# Editing an antibody against CowN

The target is the N(2)-fixation sustaining protein CowN from Pseudomonadota.

Target sequence: MSQDQDNTATDRYVSFIGIECDRNAERIVGFIERLAKGPASDNAYWQAFLEKIEKSRSGDTATGDALFLVHSHINLIRDLFEEYDDEEAMALLEKVEIECC

Starting heavy (VH) and light (VL) chains, each numbered sequentially: VH: EVQLVQSGAEVKKPGSSVKVSCKASGGLIHLYPFSWVRQAPGQGLEWMGVIEIRYGTTNYAQKFQGRVTITADESTSTAYMELSSLRSEDTAVYYCARVLRRSLAFKYWGQGTLVTVSS VL: NFMLTQPHSVSESPGKTVTISCTRSSGSIGNNYVQWYQQRPGSAPTTVIYEGKKRPSGVPDRFSGSIDSSSNSASLTISGLKTEDEADYYCQSSESDSLRVVFGGGTKLTVL

This is the structural model for those sequences.
């Protein structure tokens, strides 16, 4: 039963896919942080979003993790990336939308 | 920085068609709306239409409905505008522009393509 | 279906302030974003104001945009006028829930 690594194939595929989605969602959050602290520093919505990120990182379960934040705000995040021409962020957001949502 | 590079000037006869290209840097044309605007000599800017590949939509100004076709090729990151049944009044500089979806601001403009329609 | 009306021309001296108006014929000016474009002779337009009051990177802060609901108009204000500001200026807005846009007729700014 300890060699019951049957969960290994299923769990590793699910965990591996989930880890990739979680990593890419964290990268999206990183792009948001850079823009919100830079050219969007005057934008109250994105300043409030920075606080959500901090709560998420501190383990606030009511706020949700990075993937939840990205999925639940995806259209506004797309608008942000488009406005400031972050093409790398746009490409990653499309990838996350297709593969993880 | 986004760059939009348009095809070169053209001289056309009345009754013919012209197809102007607009190549976008970055290769992500499917993520953005692209619009076409023309300007006759000494005149103002005149909106012609827009394509949004992501949602499969086009919209044309009523004046050009039936004569204009706006298309795009994702593989070459190129938008196109074709205007048919050309008249001398169609002599103008034709601009492409990348549009912000939220505000419909024309944030980046191509350099313009002069199309001269003369007999 | 609406129009944006601009004055044909405005002029002012270097160092002074000019305001170019853009009046919407129907529907509220405040319901759709207003953009402003600068066009120098022989050049493509460039954006100087978008989303009512935002400036693209590289546009000096002496360019500003505003909305006046009572006159149903937008304004482009250029302070500290420089001779390089001499250009044609166009406003632009849109129909609600549509990809359709309308340009104003354009204003020639002369810096004397």
């Amino acid at each position: 039963m300890s060699q019951d690594q049957d969960n290994t194939a299923t769990d590793r595929y699910v965990s591996f896919i989930g880890i990739e989605c979680d990593r890419n969602a964290e990268r999206i959050v990183g792009f948001i942080e850079r823009l919100a602290k830079g050219p969007a520093s005057d934008n109250a919505y994105w300043q409030a979003f920075l606080e959500k990120i901090e709560k998420s990182r501190s383990g606030d379960t009511a706020t949700g993790d990075a993937l939840f934040l990205v999925h639940s705000h995806i259209n506004l995040i797309r608008d942000l990336f488009e406005e400031y021409d972050d093409e790398e962020a746009m490409a990653l957001l499309e990838k996350v939308e297709i593969e993880c949502c | 920085e986004v760059q939009l590079v348009q095809s070169g000037a053209e001289v056309k006869k009345p009754g013919s068609s012209v197809k102007v290209s607009c190549k976008a840097s970055g290769g992500l044309i499917h993520l953005y709306p692209f619009s076409w605007v023309r300007q006759a000599p000494g005149q103002g800017l005149e909106w012609m239409g827009v394509i949004e590949i992501r949602y499969g939509t086009t919209n044309y100004a009523q004046k050009f409905q039936g004569r204009v076709t706006i298309t795009a090729d994702e593989s070459t990151s190129t938008a196109y505008m074709e205007l048919s049944s050309l008249r001398s009044e169609d002599t103008a500089v034709y601009y492409c522009a990348r549009v912000l979806r939220r505000s419909l601001a024309f944030k980046y403009w191509g350099q313009g393509t002069l199309v001269t329609v003369s007999s | 279906n609406f129009m944006l009306t601009q004055p044909h021309s405005v002029s002012e001296s270097p160092g002074k302030t000019v305001t170019i108006s853009c009046t919407r014929s129907s529907g509220s000016i405040g319901n759709n974003y207003v953009q402003w474009y600068q066009q120098r002779p022989g050049s493509a337009p460039t954006t100087v104001i978008y989303e009512g009051k935002k400036r693209p990177s590289g546009v000096p802060d002496r360019f500003s945009g505003s909305i006046d609901s009572s006159s149903n108009s937008a304004s482009l204000t250029i302070s500290g006028l420089k001779t390089e500001d001499e250009a044609d200026y166009y406003c632009q807005s849109s129909e609600s829930d549509s990809l359709r846009v309308v340009f104003g007729g354009g204003t020639k700014l002369t810096v004397l």

Every structure here is predicted, and every binding outcome is computed from those structures rather than measured.

## Mutant 1

Changing heavy arginine 54 to isoleucine and light lysine 54 to leucine makes the modelled interaction much weaker. In CDR-H2, heavy Arg54 forms a salt bridge with target Glu97 while lying near the like-charged target Arg78. In CDR-L2, light Lys54 pairs with target Glu83. Hydrophobic replacements can form neither bridge, which may explain why no reliable binding arrangement emerges. The starting design is kept.

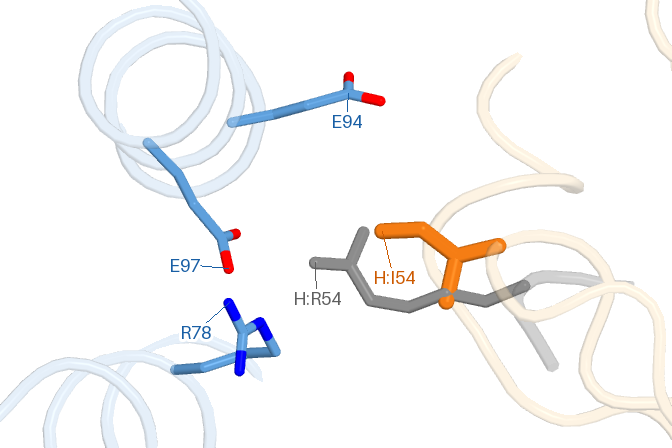
Heavy arginine 54 to isoleucine, with the old side chain gray, the new one orange, and target Arg78, Glu94 and Glu97 blue. The close-ups each come from a single predicted structure, whose polar contacts are dashed; only those that persist from model to model count as bonds in the text.

## Mutant 2

Heavy tyrosine 108 to tryptophan, in CDR-H3, is expected to hurt greatly. The tyrosine rests against target Asp85 and hydrogen bonds to it, whereas the mutant cannot be placed with confidence. Tryptophan is bulkier and lacks the hydroxyl, so an aromatic ring alone seems insufficient here. Tyrosine stays.

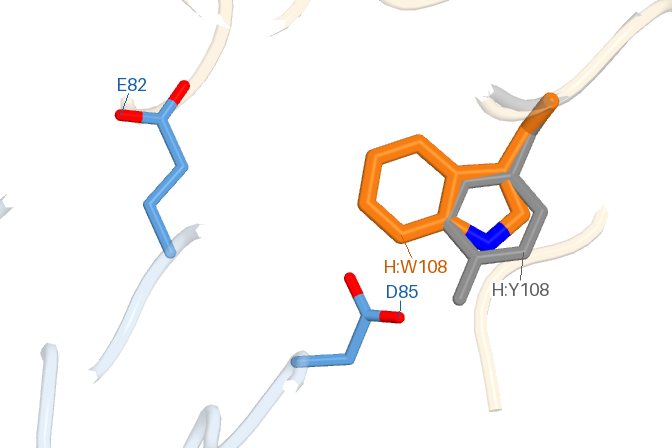
Heavy tyrosine 108 to tryptophan, overlaid on the earlier pose beside target Glu82 and Asp85.

## Mutant 3

With heavy leucine 28 to glutamine, in CDR-H1, the modelled interaction is essentially unchanged. Leucine lies against target Glu87, and glutamine trades that packing for a backbone hydrogen bond with the same residue. The two contacts appear to be of similar value, and the edit is not carried forward.

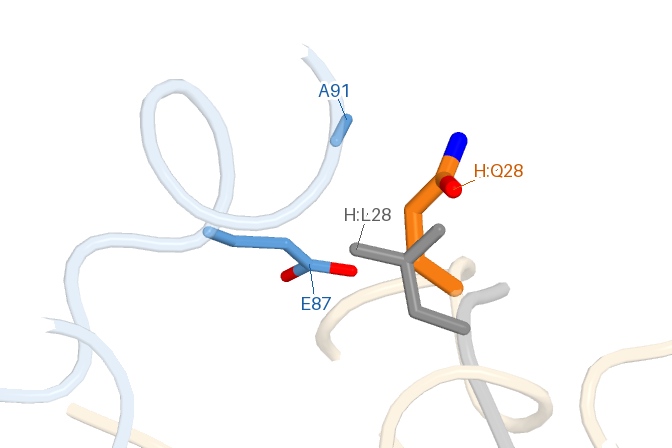
Heavy leucine 28 to glutamine, with target Glu87 and Ala91.

## Mutant 4

Together, heavy arginine 54 to lysine and heavy arginine 102 to lysine are expected to help. Heavy Lys54 keeps the salt bridge to target Glu97 and remains near target Arg78. In CDR-H3, heavy Lys102 leans on target Asp79 just as the arginine does.

Lysine offers the same charge on a smaller end group, but the unchanged contacts do not explain the gain, and neither edit can be credited alone. This mutant becomes the best design so far.

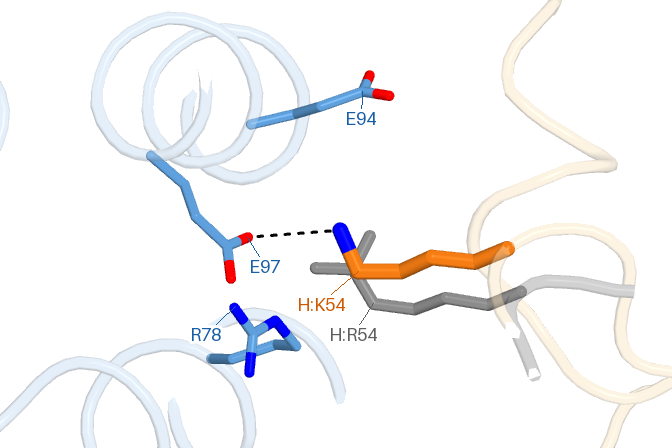
Heavy arginine 54 to lysine, with target Arg78, Glu94 and Glu97.

## Mutant 5

Heavy tyrosine 32 to aspartate, paired with heavy arginine 98 to lysine, sharply weakens the modelled interaction. In the best design so far, heavy Tyr32 of CDR-H1 sits against target Glu82 and Met90, and heavy Arg98 of CDR-H3 forms a salt bridge with target Asp85.

The mutant has no dependable pose. Aspartate removes the ring and brings negative charge toward an acidic surface, a plausible cause, though the shorter lysine could also matter. Both edits are dropped.

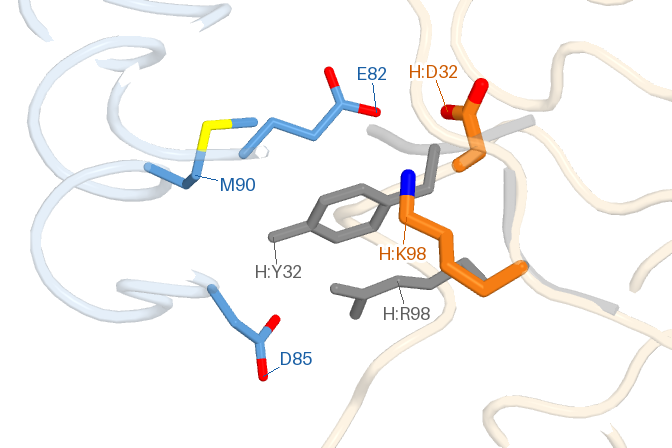
Heavy tyrosine 32 to aspartate and arginine 98 to lysine, overlaid on the earlier pose with target Glu82, Asp85 and Met90.

## Mutant 6

Three heavy edits, glycine 27 to leucine, lysine 54 to arginine and tyrosine 55 to lysine, are expected to hurt severely. Beforehand, heavy Gly27 in CDR-H1 makes no lasting target contact, heavy Lys54 pairs with target Glu97, and heavy Tyr55 just grazes target Arg78.

Afterward, the antibody's placement is uncertain. The new lysine might repel target Arg78, and losing glycine might restrict the loop's shape, but these effects cannot be separated. None of the edits is kept.

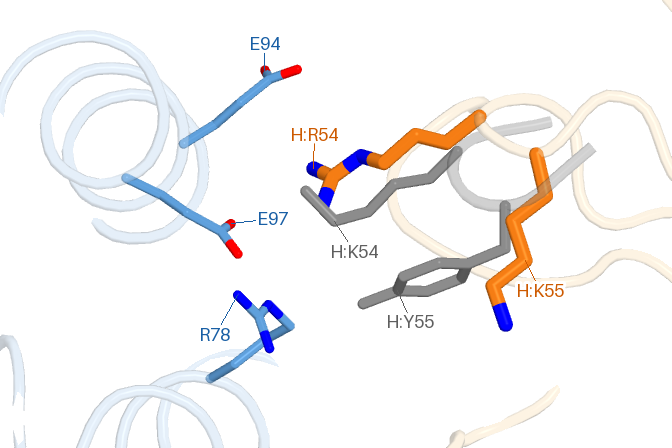
Heavy lysine 54 to arginine and tyrosine 55 to lysine, overlaid on the earlier pose with target Arg78, Glu94 and Glu97.

## Mutant 7

This mutant combines heavy histidine 30 to tyrosine, heavy lysine 54 to arginine and light lysine 54 to histidine, and the modelled interaction gets far weaker. The edits touch three polar links: the hydrogen bond from heavy His30 in CDR-H1 to target Glu94, and the salt bridges from heavy Lys54 to target Glu97 and light Lys54 to target Glu83.

No convincing complex emerges. Since the starting design accommodates heavy Arg54, suspicion falls more on the larger tyrosine and the mostly neutral histidine. The best design so far stands.

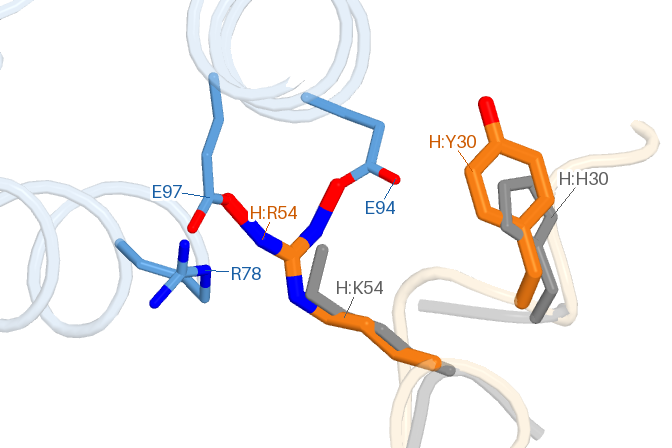
Heavy lysine 54 to arginine and histidine 30 to tyrosine, with target Arg78, Glu94 and Glu97.

## Mutant 8

Changing heavy tyrosine 32 to arginine and heavy tyrosine 55 to tryptophan is expected to hurt a great deal. Heavy Arg32 still touches target Met90, but gives up packing against target Glu82 and forms a salt bridge with target Asp85. That aspartate also gains a bridge from heavy Lys107 while losing the one from heavy Arg98. Heavy Trp55 loses the tyrosine's glancing contact with target Arg78.

Extra salt bridges need not pay off, perhaps because here they displace established contacts. Both edits are discarded.

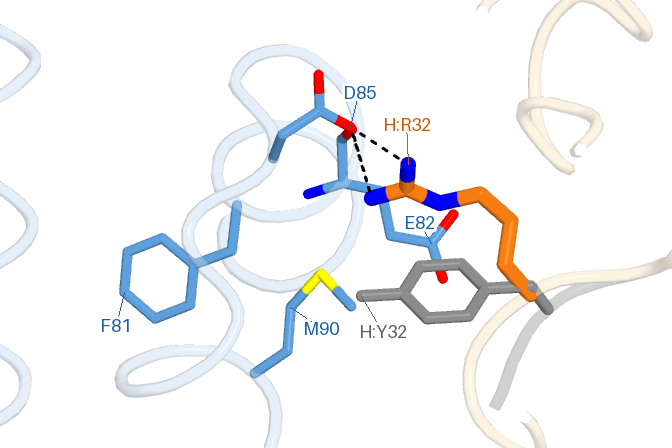
Heavy tyrosine 32 to arginine, with target Phe81, Glu82, Asp85 and Met90.

## Mutant 9

After heavy leucine 31 to histidine and heavy arginine 98 to leucine, the modelled interaction is much weaker. Heavy Leu31 in CDR-H1 nestles against target Met90 and Glu94, while heavy Arg98 pairs with target Asp85. The edits put a polar ring at a packing position and remove the charge from a salt bridge. Either could explain why the mutant finds no trustworthy pose, and neither is retained.

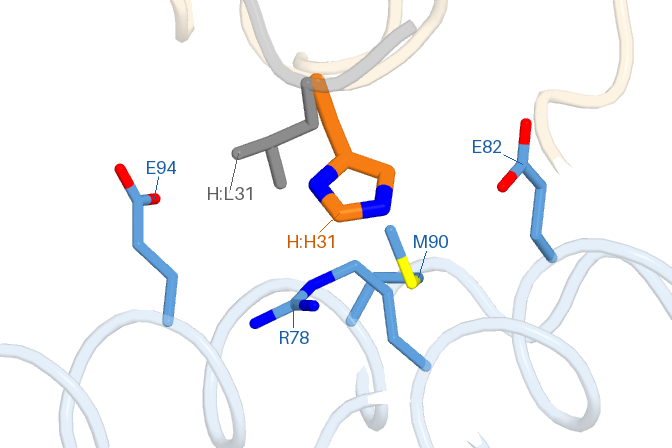
Heavy leucine 31 to histidine, overlaid on the earlier pose with target Arg78, Glu82, Met90 and Glu94.

## Mutant 10

Heavy lysine 102 to arginine with light leucine 99 to glycine is expected to hurt badly. Heavy Lys102 rests on target Asp79, and light Leu99 in CDR-L3 has no consistent target contact. The mutant cannot be positioned reliably, which these contacts do not explain.

Because heavy Arg102 fits in the starting design, the glycine is the likelier cause, perhaps by loosening a loop that supports the binding site. The pair is set aside.

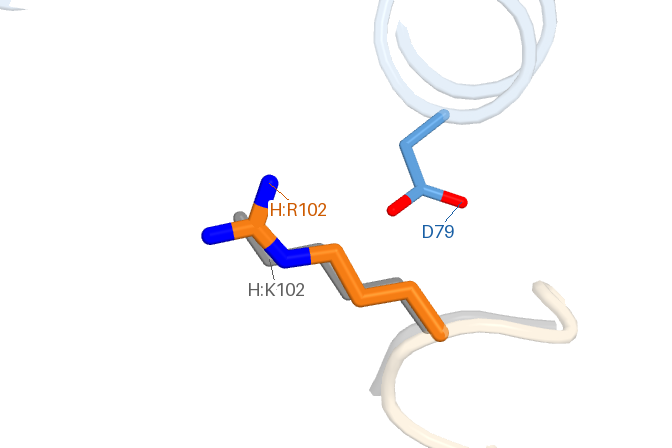
Heavy lysine 102 to arginine, overlaid on the earlier pose beside target Asp79.

## Mutant 11

Heavy proline 33 to tyrosine, in CDR-H1, makes the modelled interaction stronger. Neither side chain holds a steady contact with the target, and the differences appear elsewhere. Heavy Arg101 in CDR-H3 gains a salt bridge to target Asp79, and heavy Lys54 is no longer close to the like charge of target Arg78.

Replacing a rigid proline with a large aromatic residue may reposition the neighboring loops so that their charges suit the target better. The edit joins the best design so far.

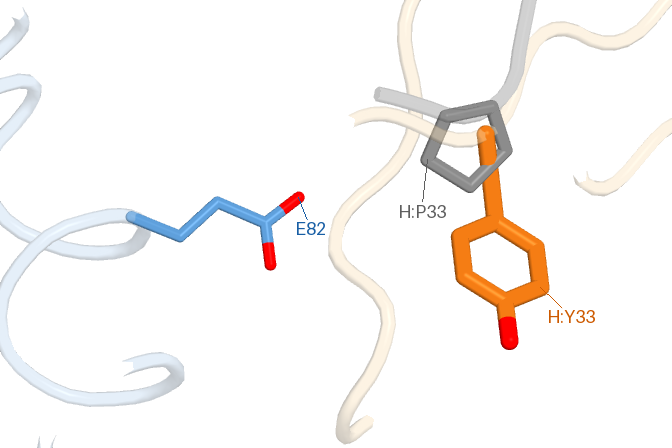
Heavy proline 33 to tyrosine, with target Glu82.

## Mutant 12

Combining heavy tyrosine 32 to proline with heavy arginine 98 to lysine is expected to hurt greatly. The original residues supply packing against target Glu82 and Met90 and a salt bridge to target Asp85, respectively, and without them the pose is unresolved. Proline cannot cover the same surface and constrains the backbone. As in mutant 5, however, heavy Lys98 may share responsibility. Neither edit goes forward.

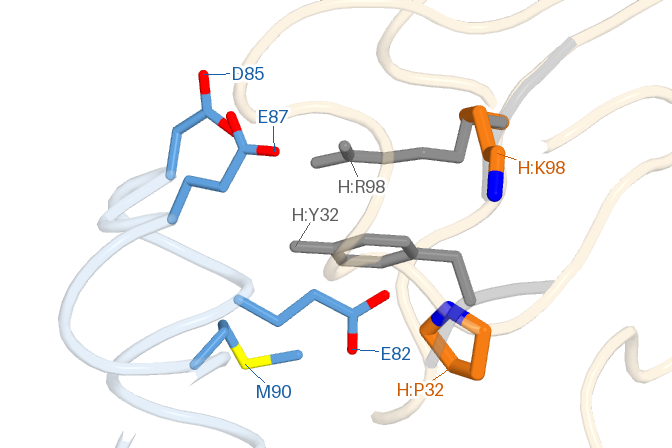
Heavy tyrosine 32 to proline and arginine 98 to lysine, overlaid on the earlier pose with target Glu82, Asp85, Glu87 and Met90.

## Mutant 13

Light tyrosine 33 to phenylalanine, in CDR-L1, is expected to make little difference. Neither ring engages the target steadily, so the hydroxyl seems dispensable. The bridge between heavy Arg101 and target Asp79 disappears without a clear cost, suggesting that it is not the whole explanation for mutant 11. Light Tyr33 remains.

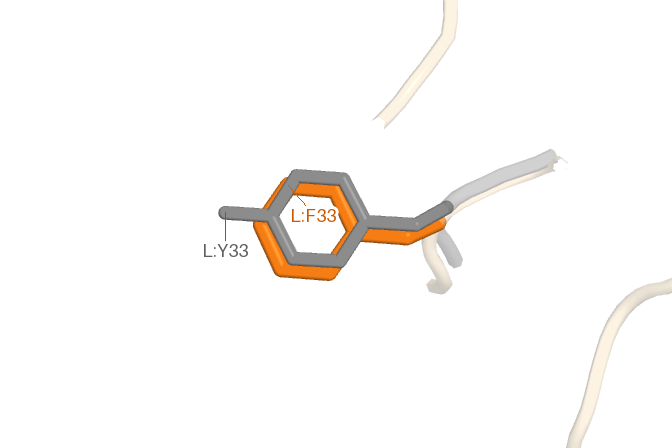
Light tyrosine 33 to phenylalanine, with no target residue near enough to draw.

## Mutant 14

With three heavy edits, leucine 28 to isoleucine, isoleucine 53 to valine and lysine 102 to arginine, the modelled interaction gets stronger. Heavy Leu28 by now lies against target Ala91, whereas isoleucine packs against target Glu87 and makes a backbone hydrogen bond with it. Heavy Arg102 stays on target Asp79 and adds a salt bridge to target Glu83. Heavy position 53, in CDR-H2, has no regular target contact with either side chain.

Elsewhere, heavy Tyr32 gains packing and a hydrogen bond with target Glu87, and heavy Lys54 gains a bridge to target Glu94. Fuller engagement of these glutamates probably contributes, though no single edit can take the credit. All three are carried forward.

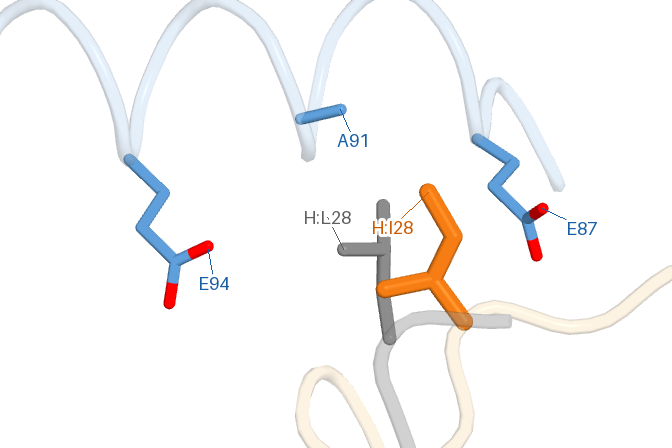
Heavy leucine 28 to isoleucine, with target Glu87, Ala91 and Glu94.

## Mutant 15

Heavy tyrosine 32 to aspartate plus light tyrosine 50 to phenylalanine is expected to hurt severely. Heavy Tyr32 hydrogen bonds to target Glu87 and presses against it and target Met90. Light Tyr50, in the framework, both touches and hydrogen bonds to target Glu83.

The mutant yields no credible pose. Aspartate probably repels the nearby glutamates, and phenylalanine lacks the hydroxyl needed for the hydrogen bond. Both tyrosines stay.

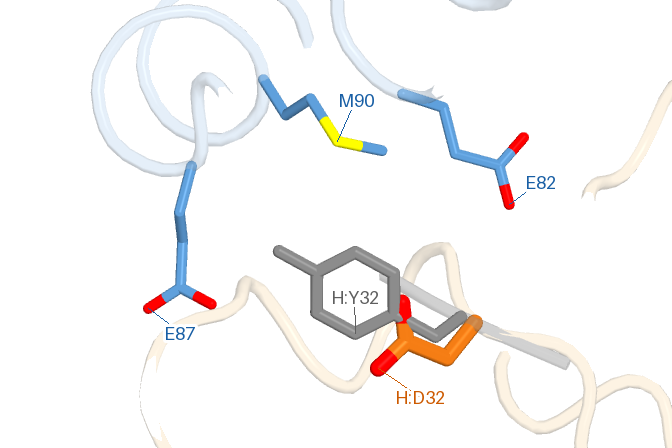
Heavy tyrosine 32 to aspartate, overlaid on the earlier pose with target Glu82, Glu87 and Met90.

## Mutant 16

Changing heavy isoleucine 28 to phenylalanine and heavy leucine 100 to serine leaves the modelled interaction far weaker. Heavy Ile28 meets target Glu87 through packing and a backbone hydrogen bond, and heavy Leu100 in CDR-H3 lies against target Glu82. No secure placement is found after the edits. Phenylalanine may be too bulky, or serine too small and polar to preserve the packing. Both are dropped.

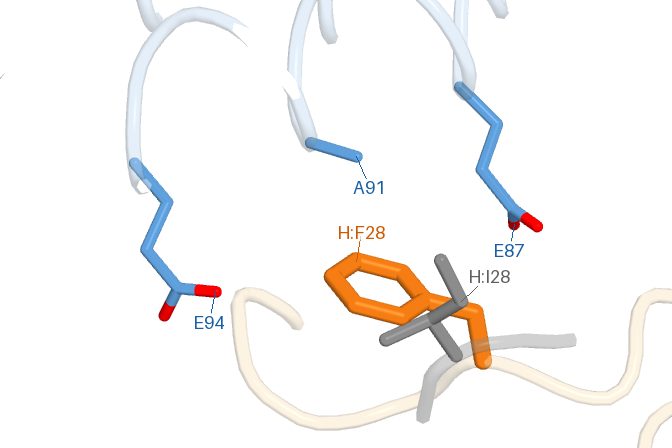
Heavy isoleucine 28 to phenylalanine, overlaid on the earlier pose with target Glu87, Ala91 and Glu94.

## The final design and what CowN asks of a binder

The best design overall is mutant 14, which has a confidently modelled interface and is predicted to bind far better than the start. Its net edits, all heavy, are leucine 28 to isoleucine, proline 33 to tyrosine, isoleucine 53 to valine and arginine 54 to lysine. Heavy position 102 is back to its original arginine.

Final sequence: VH: EVQLVQSGAEVKKPGSSVKVSCKASGGIIHLYYFSWVRQAPGQGLEWMGVIEVKYGTTNYAQKFQGRVTITADESTSTAYMELSSLRSEDTAVYYCARVLRRSLAFKYWGQGTLVTVSS VL: NFMLTQPHSVSESPGKTVTISCTRSSGSIGNNYVQWYQQRPGSAPTTVIYEGKKRPSGVPDRFSGSIDSSSNSASLTISGLKTEDEADYYCQSSESDSLRVVFGGGTKLTVL

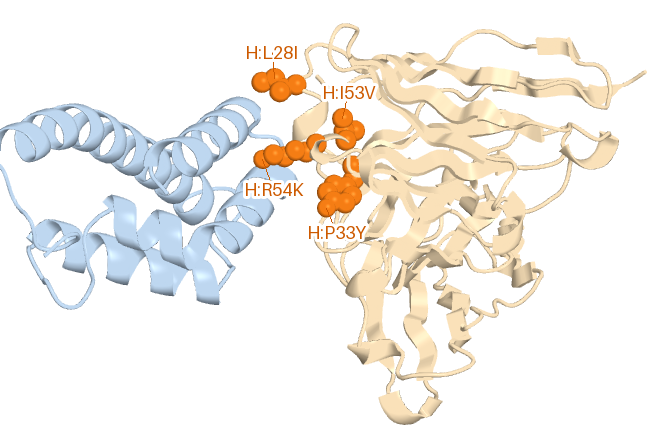
The final complex, with the target pale blue, the antibody pale orange, and side chains that differ from the start as orange spheres.

The predictions favor well-placed positive charges against this acidic, mostly helical site. Heavy Arg98 and Lys107 pair with target Asp85, heavy Arg101 with target Asp79, and heavy Lys54 with target Glu94. Heavy Arg102 and light Lys54 share target Glu83.

They also favor rings that both pack and hydrogen bond: heavy His30, Tyr32 and Tyr108 and light Tyr50, which meet target Glu94, Glu87, Asp85 and Glu83, respectively. Aliphatic side chains at heavy positions 28, 31 and 100 cover target Glu87, Met90 and Glu82, while tyrosine at heavy position 33 appears to help indirectly.

The predictions disfavor tryptophan at heavy position 108. Evidence from combined edits, which is less certain for any one position, also argues against replacing heavy Tyr32, even with a positive residue, neutralizing the salt bridges, making heavy Leu31 or Leu100 polar, or reducing light Leu99 to glycine.